# Fitting a minibinder to the helix and loop of a CS domain-containing protein

This site on a metazoan CS domain-containing protein posed a mixed chemical problem. A helix bearing both acidic and basic side chains ran into a long loop of hydrophobic residues, glycines and prolines. A binder had to cover the nonpolar patches while accommodating charges and exposed backbone.

Target sequence: MAHFDETSGVVACITDWGQWWQTVSDVTVLVSVPLGTVVKDVKCTIKPNLVKLSLKNETIFEGQPYATIQPDNSLWTLEDNNLVRICLEKNEKGASKCWSSLLIGQYATDAWLFDQMQKKLTLQRYQLENPGMNFSGAEISGNYQSGGPELPS

Starting minibinder, 88 residues: SLSPESRELAEKLFQFFIQLLIEDAPRFENRPEFREIRRLLEEAASGFDEGFQEEVVERIRELLRRLHPGWSEDWYDRLEDIKDRIFQ

Folding the sequences together gives this model.
């Protein structure tokens, strides 16, 4: 079975502490931390309507996730002594459940980035449902000289 | 049931409709015509042979005409010709 490679070609929202991106089912948050950070320095709270990350008593971010998450299937890790990874499982999944920000009122995409994220999720859904089809063919042309977009031949 | 050539063209048309759906979503997501096209394509995505039939393609053509009245009649005629090539 062919799998969509979620780590290759992600559409990420860049923040002052790192980045976040999403799939149809989850949200990944990467936070850069000082080299030499140990697990006991990191406090991460993951609740259905609250996500908070602190490093040595300094809050990096705190707020209500854009939509409800499932904490039981969410996790965080400290990687390579300099990177905190948080995976938040979406309560409501699917291409129609694209987040426009990480937290309510914070770390929002602009309109172009949201559009790219939405397109990625929609493509992911169709690729997962139709593994034998090739969605990497010709893109819709912006040149409509034939009275509409170029039809397949 | 479809010949290999007709099946290939049907898959290309389906892929075209999916790409068009993706491009149209920001502008038309609240239009009933767009929601019906999405519903038809989602059903076809779940079971292509049962879902991507001639009447579905004709229905999408009708709905596109409402969403894009500025596209030419010749374009819609050429879309119908593709449908006929697939299903005749």
């Amino acid at each position: 079975m062919a799998h969509f490679d979620e780590t290759s070609g992600v559409v990420a929202c860049i923040t002052d502490w790192g980045q976040w991106w999403q799939t149809v089912s989850d949200v990944t948050v990467l936070v850069s931390v000082p080299l030499g950070t140990v697990v006991k320095d990191v406090k991460c709270t993951i609740k259905p309507n609250l996500v908070k990350l602190s490093l040595k008593n300094e809050t990096i971010f705190e707020g209500q996730p854009y939509a409800t998450i499932q904490p039981d299937n969410s996790l965080w890790t400290l990687e390579d002594n300099n990177l905190v990874r948080i995976c938040l499982e979406k309560n409501e999944k699917g291409a129609s459940k694209c987040w426009s920000s990480l937290l309510i009122g914070q770390y929002a995409t602009d309109a172009w980035l949201f559009d790219q994220m939405q397109k990625k999720l929609t493509l992911q859904r169709y690729q997962l449902e139709n593994p034998g089809m090739n969605f990497s063919g010709a893109e819709i042309s912006g040149n409509y000289q034939s009275g509409g977009p170029e039809l397949p031949s | 049931s479809l010949s290999p050539e007709s099946r290939e063209l049907a898959e290309k048309l389906f892929q075209f409709f999916i790409q068009l759906l993706i491009e149209d979503a920001p502008r038309f997501e609240n239009r009933p015509e767009f929601r019906e096209i999405r519903r038809l394509l989602e059903e076809a995505a779940s079971g292509f042979d049962e879902g991507f039939q001639e009447e579905v393609v004709e229905r999408i053509r009708e709905l596109l005409r409402r969403l894009h009245p500025g596209w030419s009649e010749d374009w819609y005629d050429r879309l119908e010709d593709i449908k006929d090539r697939i299903f005749q």

Nothing was measured experimentally; all structures and binding effects were computational predictions.

At the start, the binder's first helix spanned the target's helix and loop, its second helix met target Arg125 and Tyr126, and its fourth helix and the preceding loop lay against target residues 144 to 151. Each design was compared with the parent sequence, the best one up to that point.

## The first helix and its flanks

With Glu23Lys and Ala45Arg, the binder was predicted to bind about equally well. Position 23 traded a salt bridge with target Lys119 for a hydrogen bond to Tyr144, while position 45 traded packing against target Tyr126 for a hydrogen bond to Asn130. The binder shifted, and gains may have offset losses. Neither mutation was kept.

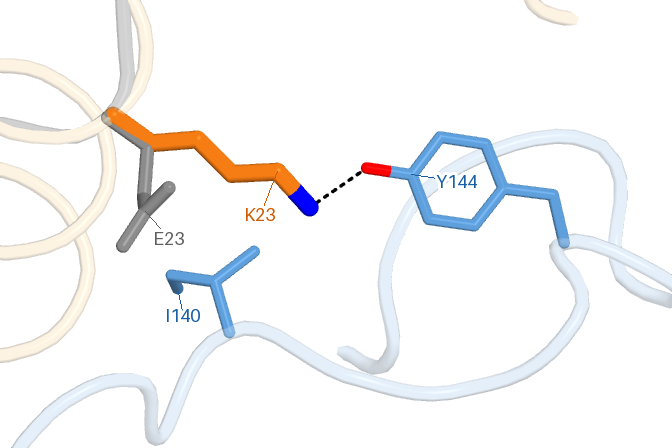
Glu23Lys beside target Ile140 and Tyr144, with the old side chain gray, the new one orange and target residues blue. Only one of the repeated predictions is pictured each time, with dashes for its possible hydrogen bonds; only those that persist from model to model count as bonds in the text.

Gln15Ser and Ala25Gly made predicted binding stronger, and this design became the parent sequence. Position 15 lost its hydrogen bond to the target's Asn134 backbone but stayed against Phe135. Binder Gln19 gained a hydrogen bond to the backbone of target Phe135, and binder Glu42 gained one to target Tyr126. Serine may have let its neighbours settle, although Gly25, which had no persistent contact, could have contributed indirectly.

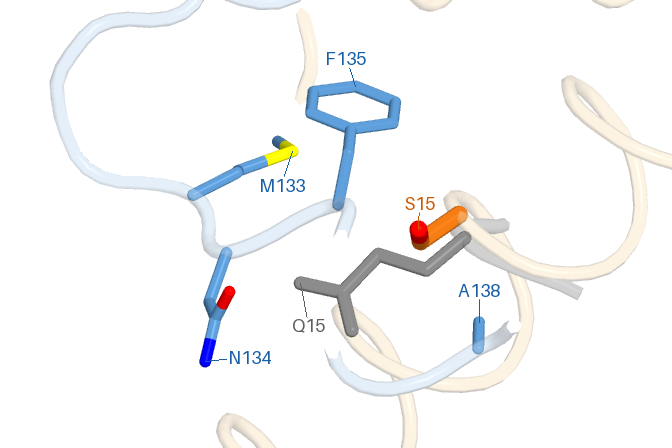
Gln15Ser beside target Met133, Asn134, Phe135 and Ala138.

When Ser15Gln and Arg38Phe were introduced, the computed verdict was impairment. The binder moved, leaving Gln15 only grazing the target and Phe38 without a steady partner. The hydrogen bond from binder Gln19 to target Phe135 disappeared, as did the salt bridge from binder Glu42 to target Arg125.

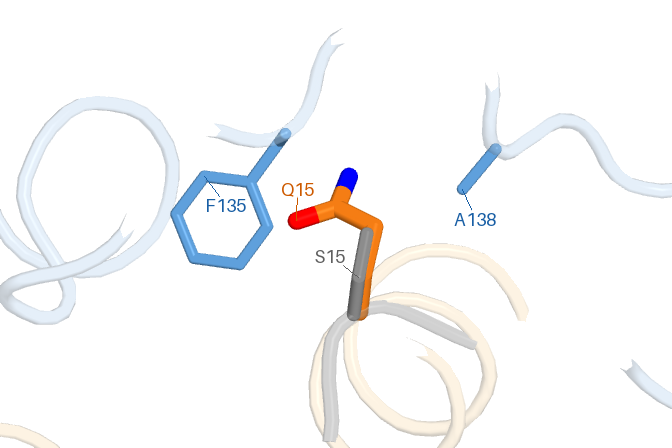
Ser15Gln beside target Phe135 and Ala138.

## Position 15 and the tryptophans

With Ser15Met and Trp71Gln, the binder was expected to bind far worse. No reliable complex emerged. Binder Trp71 had covered target Tyr144 and Gly147 through Pro149. Glycines leave backbone accessible to a flat ring, which glutamine probably could not replace, though Met15 may also have mattered.

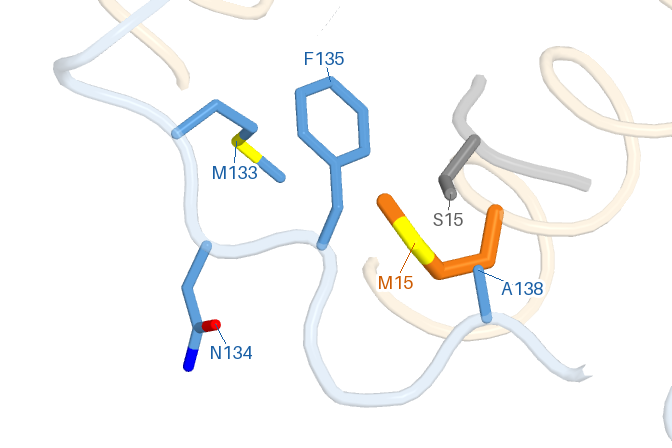
Ser15Met beside target Met133, Asn134, Phe135 and Ala138.

Ser15Met and Trp75Thr made modelled binding weaker and left the binder's placement uncertain. Binder Trp75 had lain across target Gly147 through Pro149 and Leu151, hydrogen-bonding to the Pro149 backbone. Threonine seemed too short for both jobs, but its effect was not separated from that of Met15.

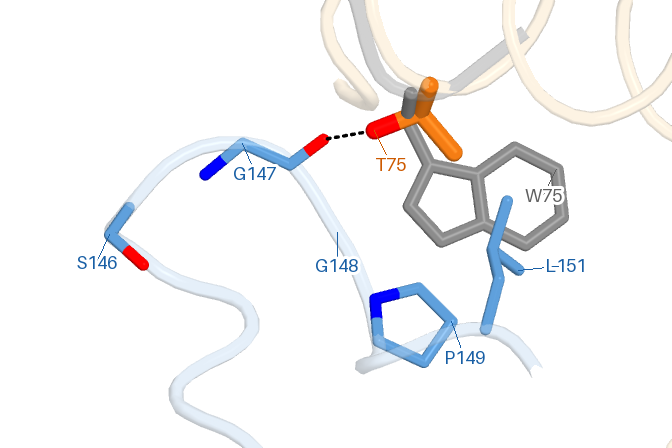
Trp75Thr beside target Gly147, Gly148, Pro149 and Leu151.

## Around the middle of the first helix

For Ser15Phe, Ile18Phe, Pro26Gly and Ile82Leu, the prediction was impairment. Binder Ile18 had contacted target Tyr126 and Phe135, and binder Ile82 had met target Leu151. Two new rings near Phe135 might have caused crowding, but there was no dependable structure to confirm it.

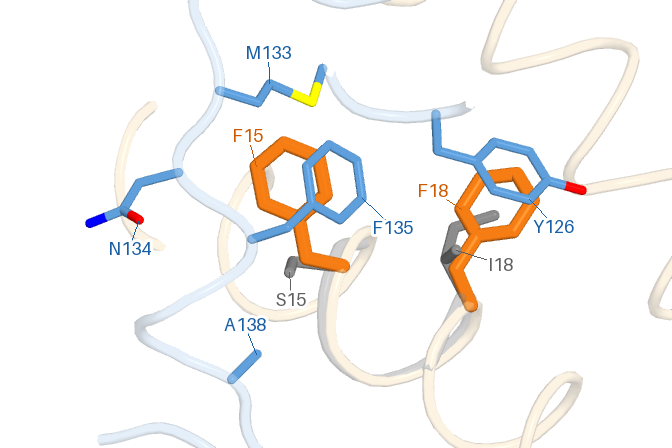
Ser15Phe and Ile18Phe beside target Tyr126, Met133 and Phe135.

Glu11Val, Ile22Leu, Leu79Ile and Ile82Val made predicted binding far weaker. The binder could not be placed with confidence. Previously, Glu11 had touched target Met133, Ile22 the target helix, and both Leu79 and Ile82 target Leu151. Three mutations preserved hydrophobicity, suggesting that shape mattered, unless losing the glutamate was responsible.

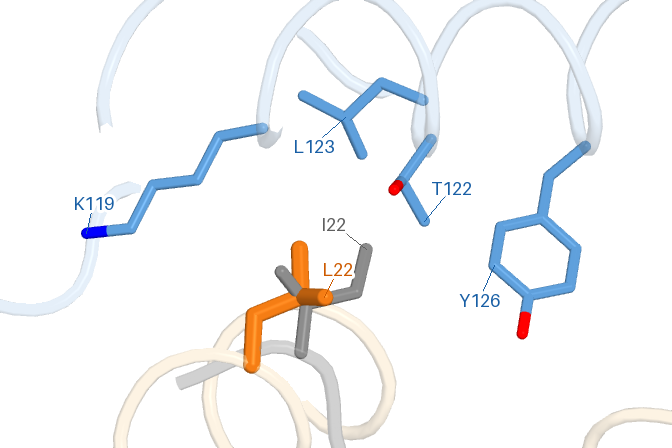
Ile22Leu beside target Lys119, Thr122, Leu123 and Tyr126.

Introducing Ser15Phe and Ile22Ala brought a computed impairment, with no well-defined binding mode. Alanine presumably surrendered much of isoleucine's packing against target Lys119, Thr122 and Leu123, while bulk at binder position 15 remained another suspect.

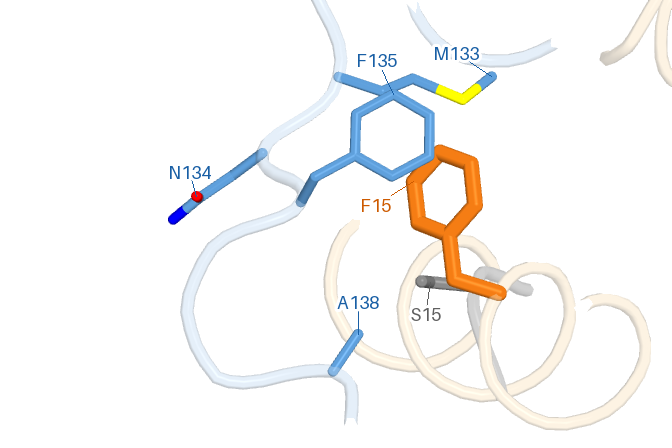
Ser15Phe beside target Met133, Asn134, Phe135 and Ala138.

With Ser15Gln and Gln19Ser, the binder was predicted to bind worse. Gln15 recovered its hydrogen bond to target Asn134, but position 19 lost contact with target Leu123 and its hydrogen bonds to the Phe135 and Ala138 backbone. The exchange appeared unfavorable, and the parent sequence stood.

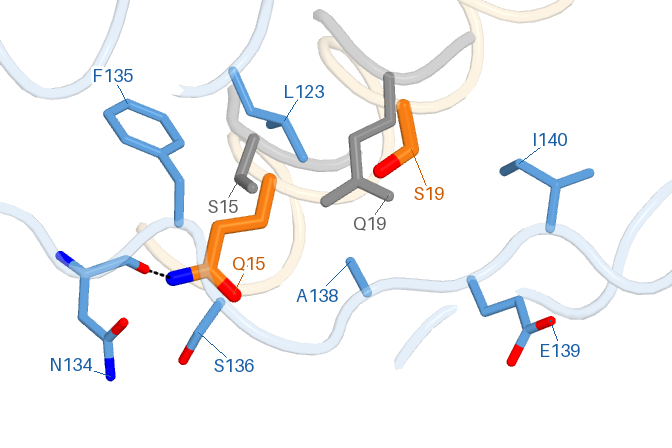
Gln19Ser and Ser15Gln beside target Leu123, Asn134, Phe135, Ala138 and Ile140.

## The second helix and surrounding contacts

Glu11Phe, Ile18Met, Glu42Tyr and Ala45Ile made modelled binding weaker. The binder shifted, bringing Met18 and Tyr42 against target Lys119 and Ile45 against target Thr122. Position 42 lost its salt bridge with target Arg125, and binder Phe14 left target Met133 and Phe135. The new packing apparently did not compensate.

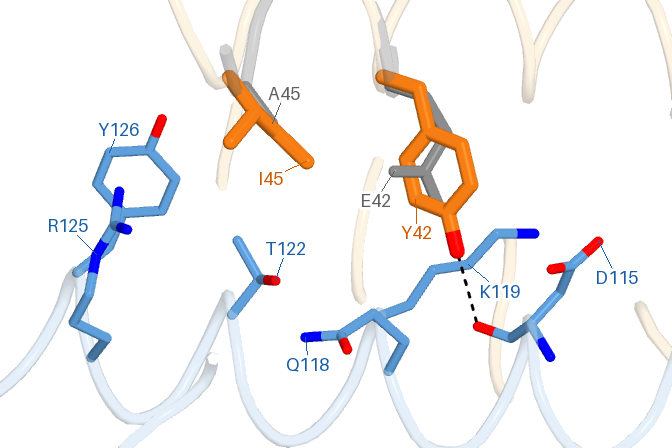
Glu42Tyr and Ala45Ile beside target Lys119, Thr122, Arg125 and Tyr126.

When Ile18Leu, Pro26Arg, Arg38Phe and Glu42Lys were introduced, the predicted verdict was a large improvement, and all four entered the parent sequence. Arg26 formed a salt bridge with target Asp115, which proline had only brushed, and a hydrogen bond to Gln118. Phe38 nestled against target Tyr126, Asn130 and Met133, whereas arginine had lacked a steady contact. Lys42 gave up the salt bridge with target Arg125 but hydrogen-bonded to Asn130 and removed a likely repulsion with Glu129. Binder Glu29 now paired with target Arg125, and Leu18 stayed on target Phe135.

No mutation could be credited alone. Arg38Phe had found no partner in an earlier design, so its role seemed to depend on its neighbours.

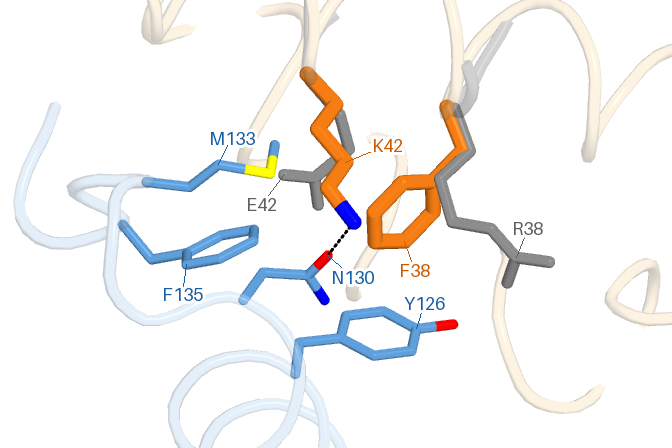
Glu42Lys and Arg38Phe beside target Tyr126, Asn130, Met133 and Phe135.

With Leu13Phe, Phe38Tyr, Lys42Phe and Ser72Thr, the binder was expected to bind far worse. No trustworthy arrangement was found. Phe42 could not reproduce lysine's hydrogen bond to target Asn130, and Tyr38 added a hydroxyl that may have been costly to bury. The contacts of binder Leu13 and Ser72, with target Pro152 and Gly147 respectively, were also at risk.

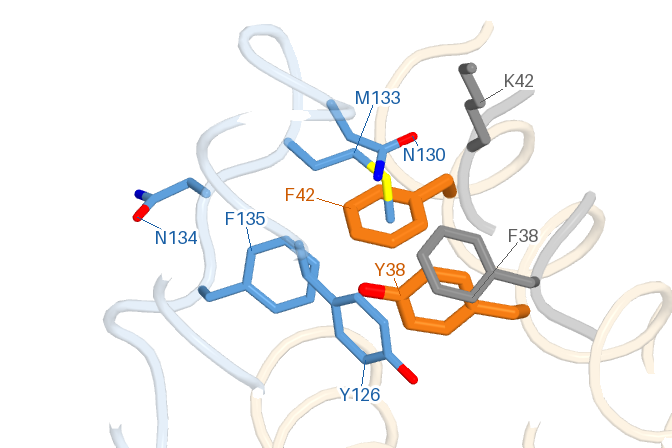
Phe38Tyr and Lys42Phe beside target Tyr126, Asn130, Met133 and Phe135.

Leu20Ala, Phe38Tyr, Ala45Thr and Arg78Lys made computed binding far weaker, leaving the complex unresolved. Besides altering the ring at position 38, they replaced residues that had touched target Ile140 and Met133 and hydrogen-bonded to the Ser146 backbone. Tyrosine was again a suspect, but was never tested alone.

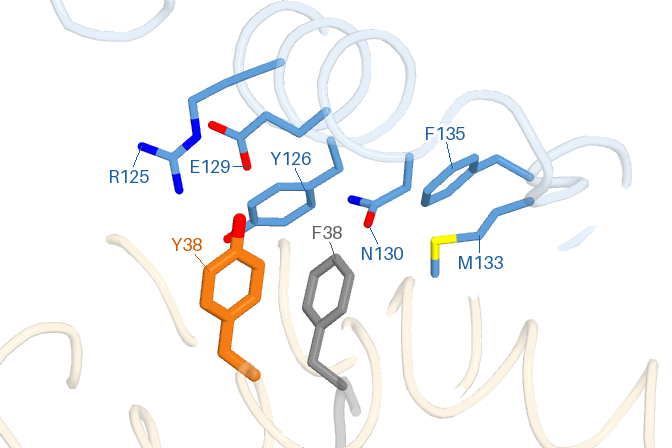
Phe38Tyr beside target Tyr126, Asn130, Met133 and Phe135.

For Arg26Tyr, Phe38Ile, Lys42Leu and Arg78Tyr, the prediction was severe impairment, without a credible binding geometry. The design removed the ring next to target Tyr126 and the basic side chains that had bonded to target Asp115, Asn130 and Ser146. Any of these losses could have contributed.

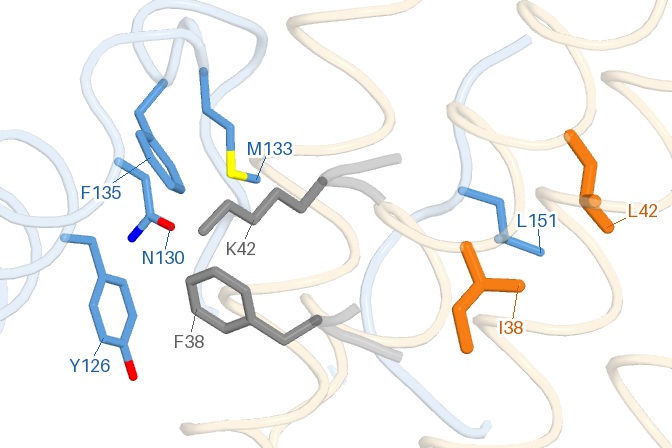
Phe38Ile and Lys42Leu beside target Tyr126, Asn130, Met133 and Phe135.

## The contact face of the first helix

With Ile22Val and Gly70Glu, the binder was predicted to bind better, and both mutations joined the parent sequence. Val22 exchanged target Lys119 for Thr122 while retaining Leu123, Tyr126 and Phe135, and binder Phe38 now reached target Phe135. The smaller branched residue may have allowed a closer fit. Position 70 made no lasting contact before or after, but an indirect effect remained possible.

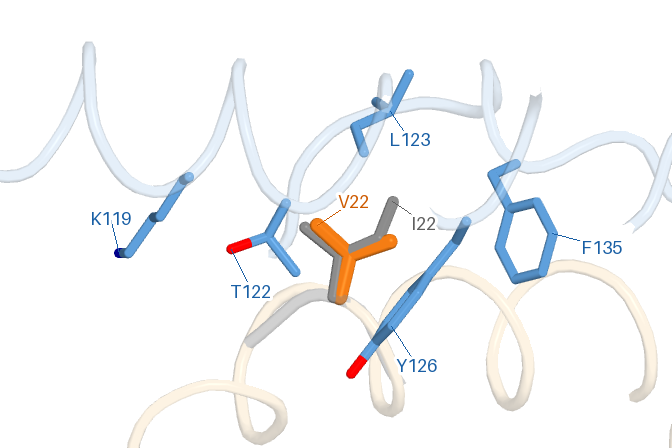
Ile22Val beside target Lys119, Thr122, Leu123, Tyr126 and Phe135.

Phe16Leu and Glu23Phe made modelled binding far weaker, and the binder's position became uncertain. Binder Phe16 had spanned target Ile140, Pro149, Leu151 and Pro152, a nonpolar patch that leucine probably filled less well. Phe23 also ruled out the salt bridge with target Lys119.

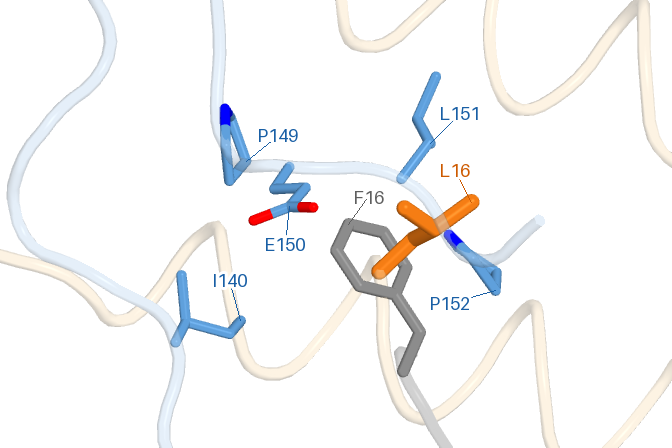
Phe16Leu beside target Ile140, Pro149, Leu151 and Pro152.

When Gln19Ser and Glu58Gln were introduced, the computed verdict was essentially no change, and neither was kept. Ser19 stayed against target Ile140 and hydrogen-bonded to the Ala138 backbone, while binder position 58 had no steady contact. In this parent sequence Gln19 no longer had backbone hydrogen bonds to lose, which may explain the tolerance.

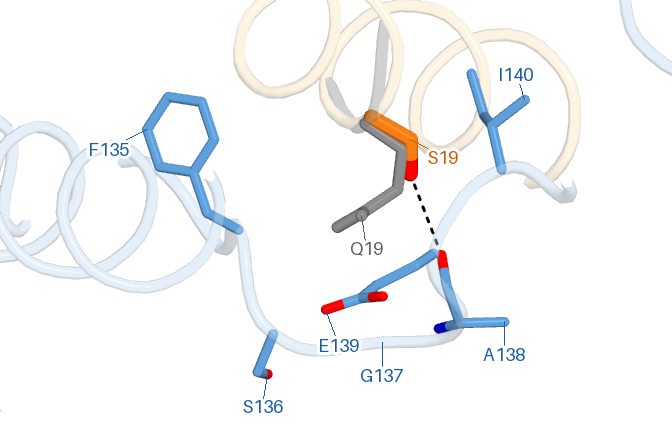
Gln19Ser beside target Phe135, Ala138 and Ile140.

## The whole interface

The best design carried Gln15Ser, Ile18Leu, Ile22Val, Ala25Gly, Pro26Arg, Arg38Phe, Glu42Lys and Gly70Glu. It was predicted to bind far better than the start, through a confidently modelled interface.

Final sequence: SLSPESRELAEKLFSFFLQLLVEDGRRFENRPEFREIFRLLKEAASGFDEGFQEEVVERIRELLRRLHPEWSEDWYDRLEDIKDRIFQ

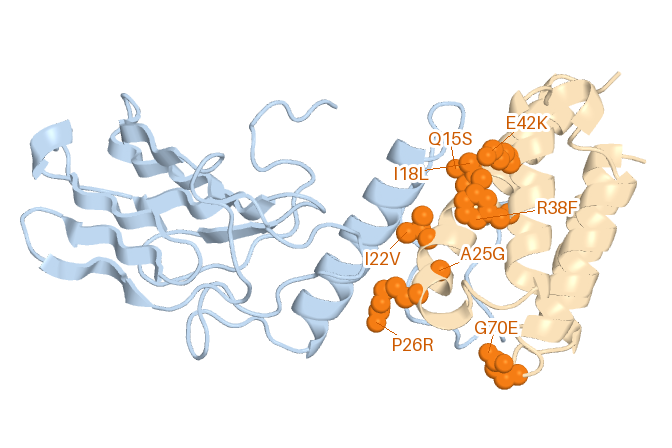
The final complex, with the target pale blue, the binder pale orange and side chains that differ from the start as orange spheres.

The predictions favored a hydrophobic centre around target Tyr126 and Phe135, supplied by the binder's aliphatic Leu18, compact Val22 and aromatic Phe38, with a small serine at position 15. At the edges they favored complementary charges: binder Glu23, Arg26 and Glu29 opposite target Lys119, Asp115 and Arg125, respectively. Binder Lys42 donated a hydrogen bond to target Asn130. Along the target's glycine- and proline-rich stretch, they favored keeping the binder's broad rings at Phe16, Trp71 and Trp75, its aliphatic Leu79 and Ile82, and the hydrogen bonds from its Ser72 and Arg78 to the target backbone.

The predictions argued against enlarging binder position 15, shrinking those rings, replacing Phe38 with tyrosine or isoleucine, putting alanine or leucine at 22, and exchanging charged contacts for hydrophobic bulk. Because every design combined mutations, these preferences remained inferences about residues acting together.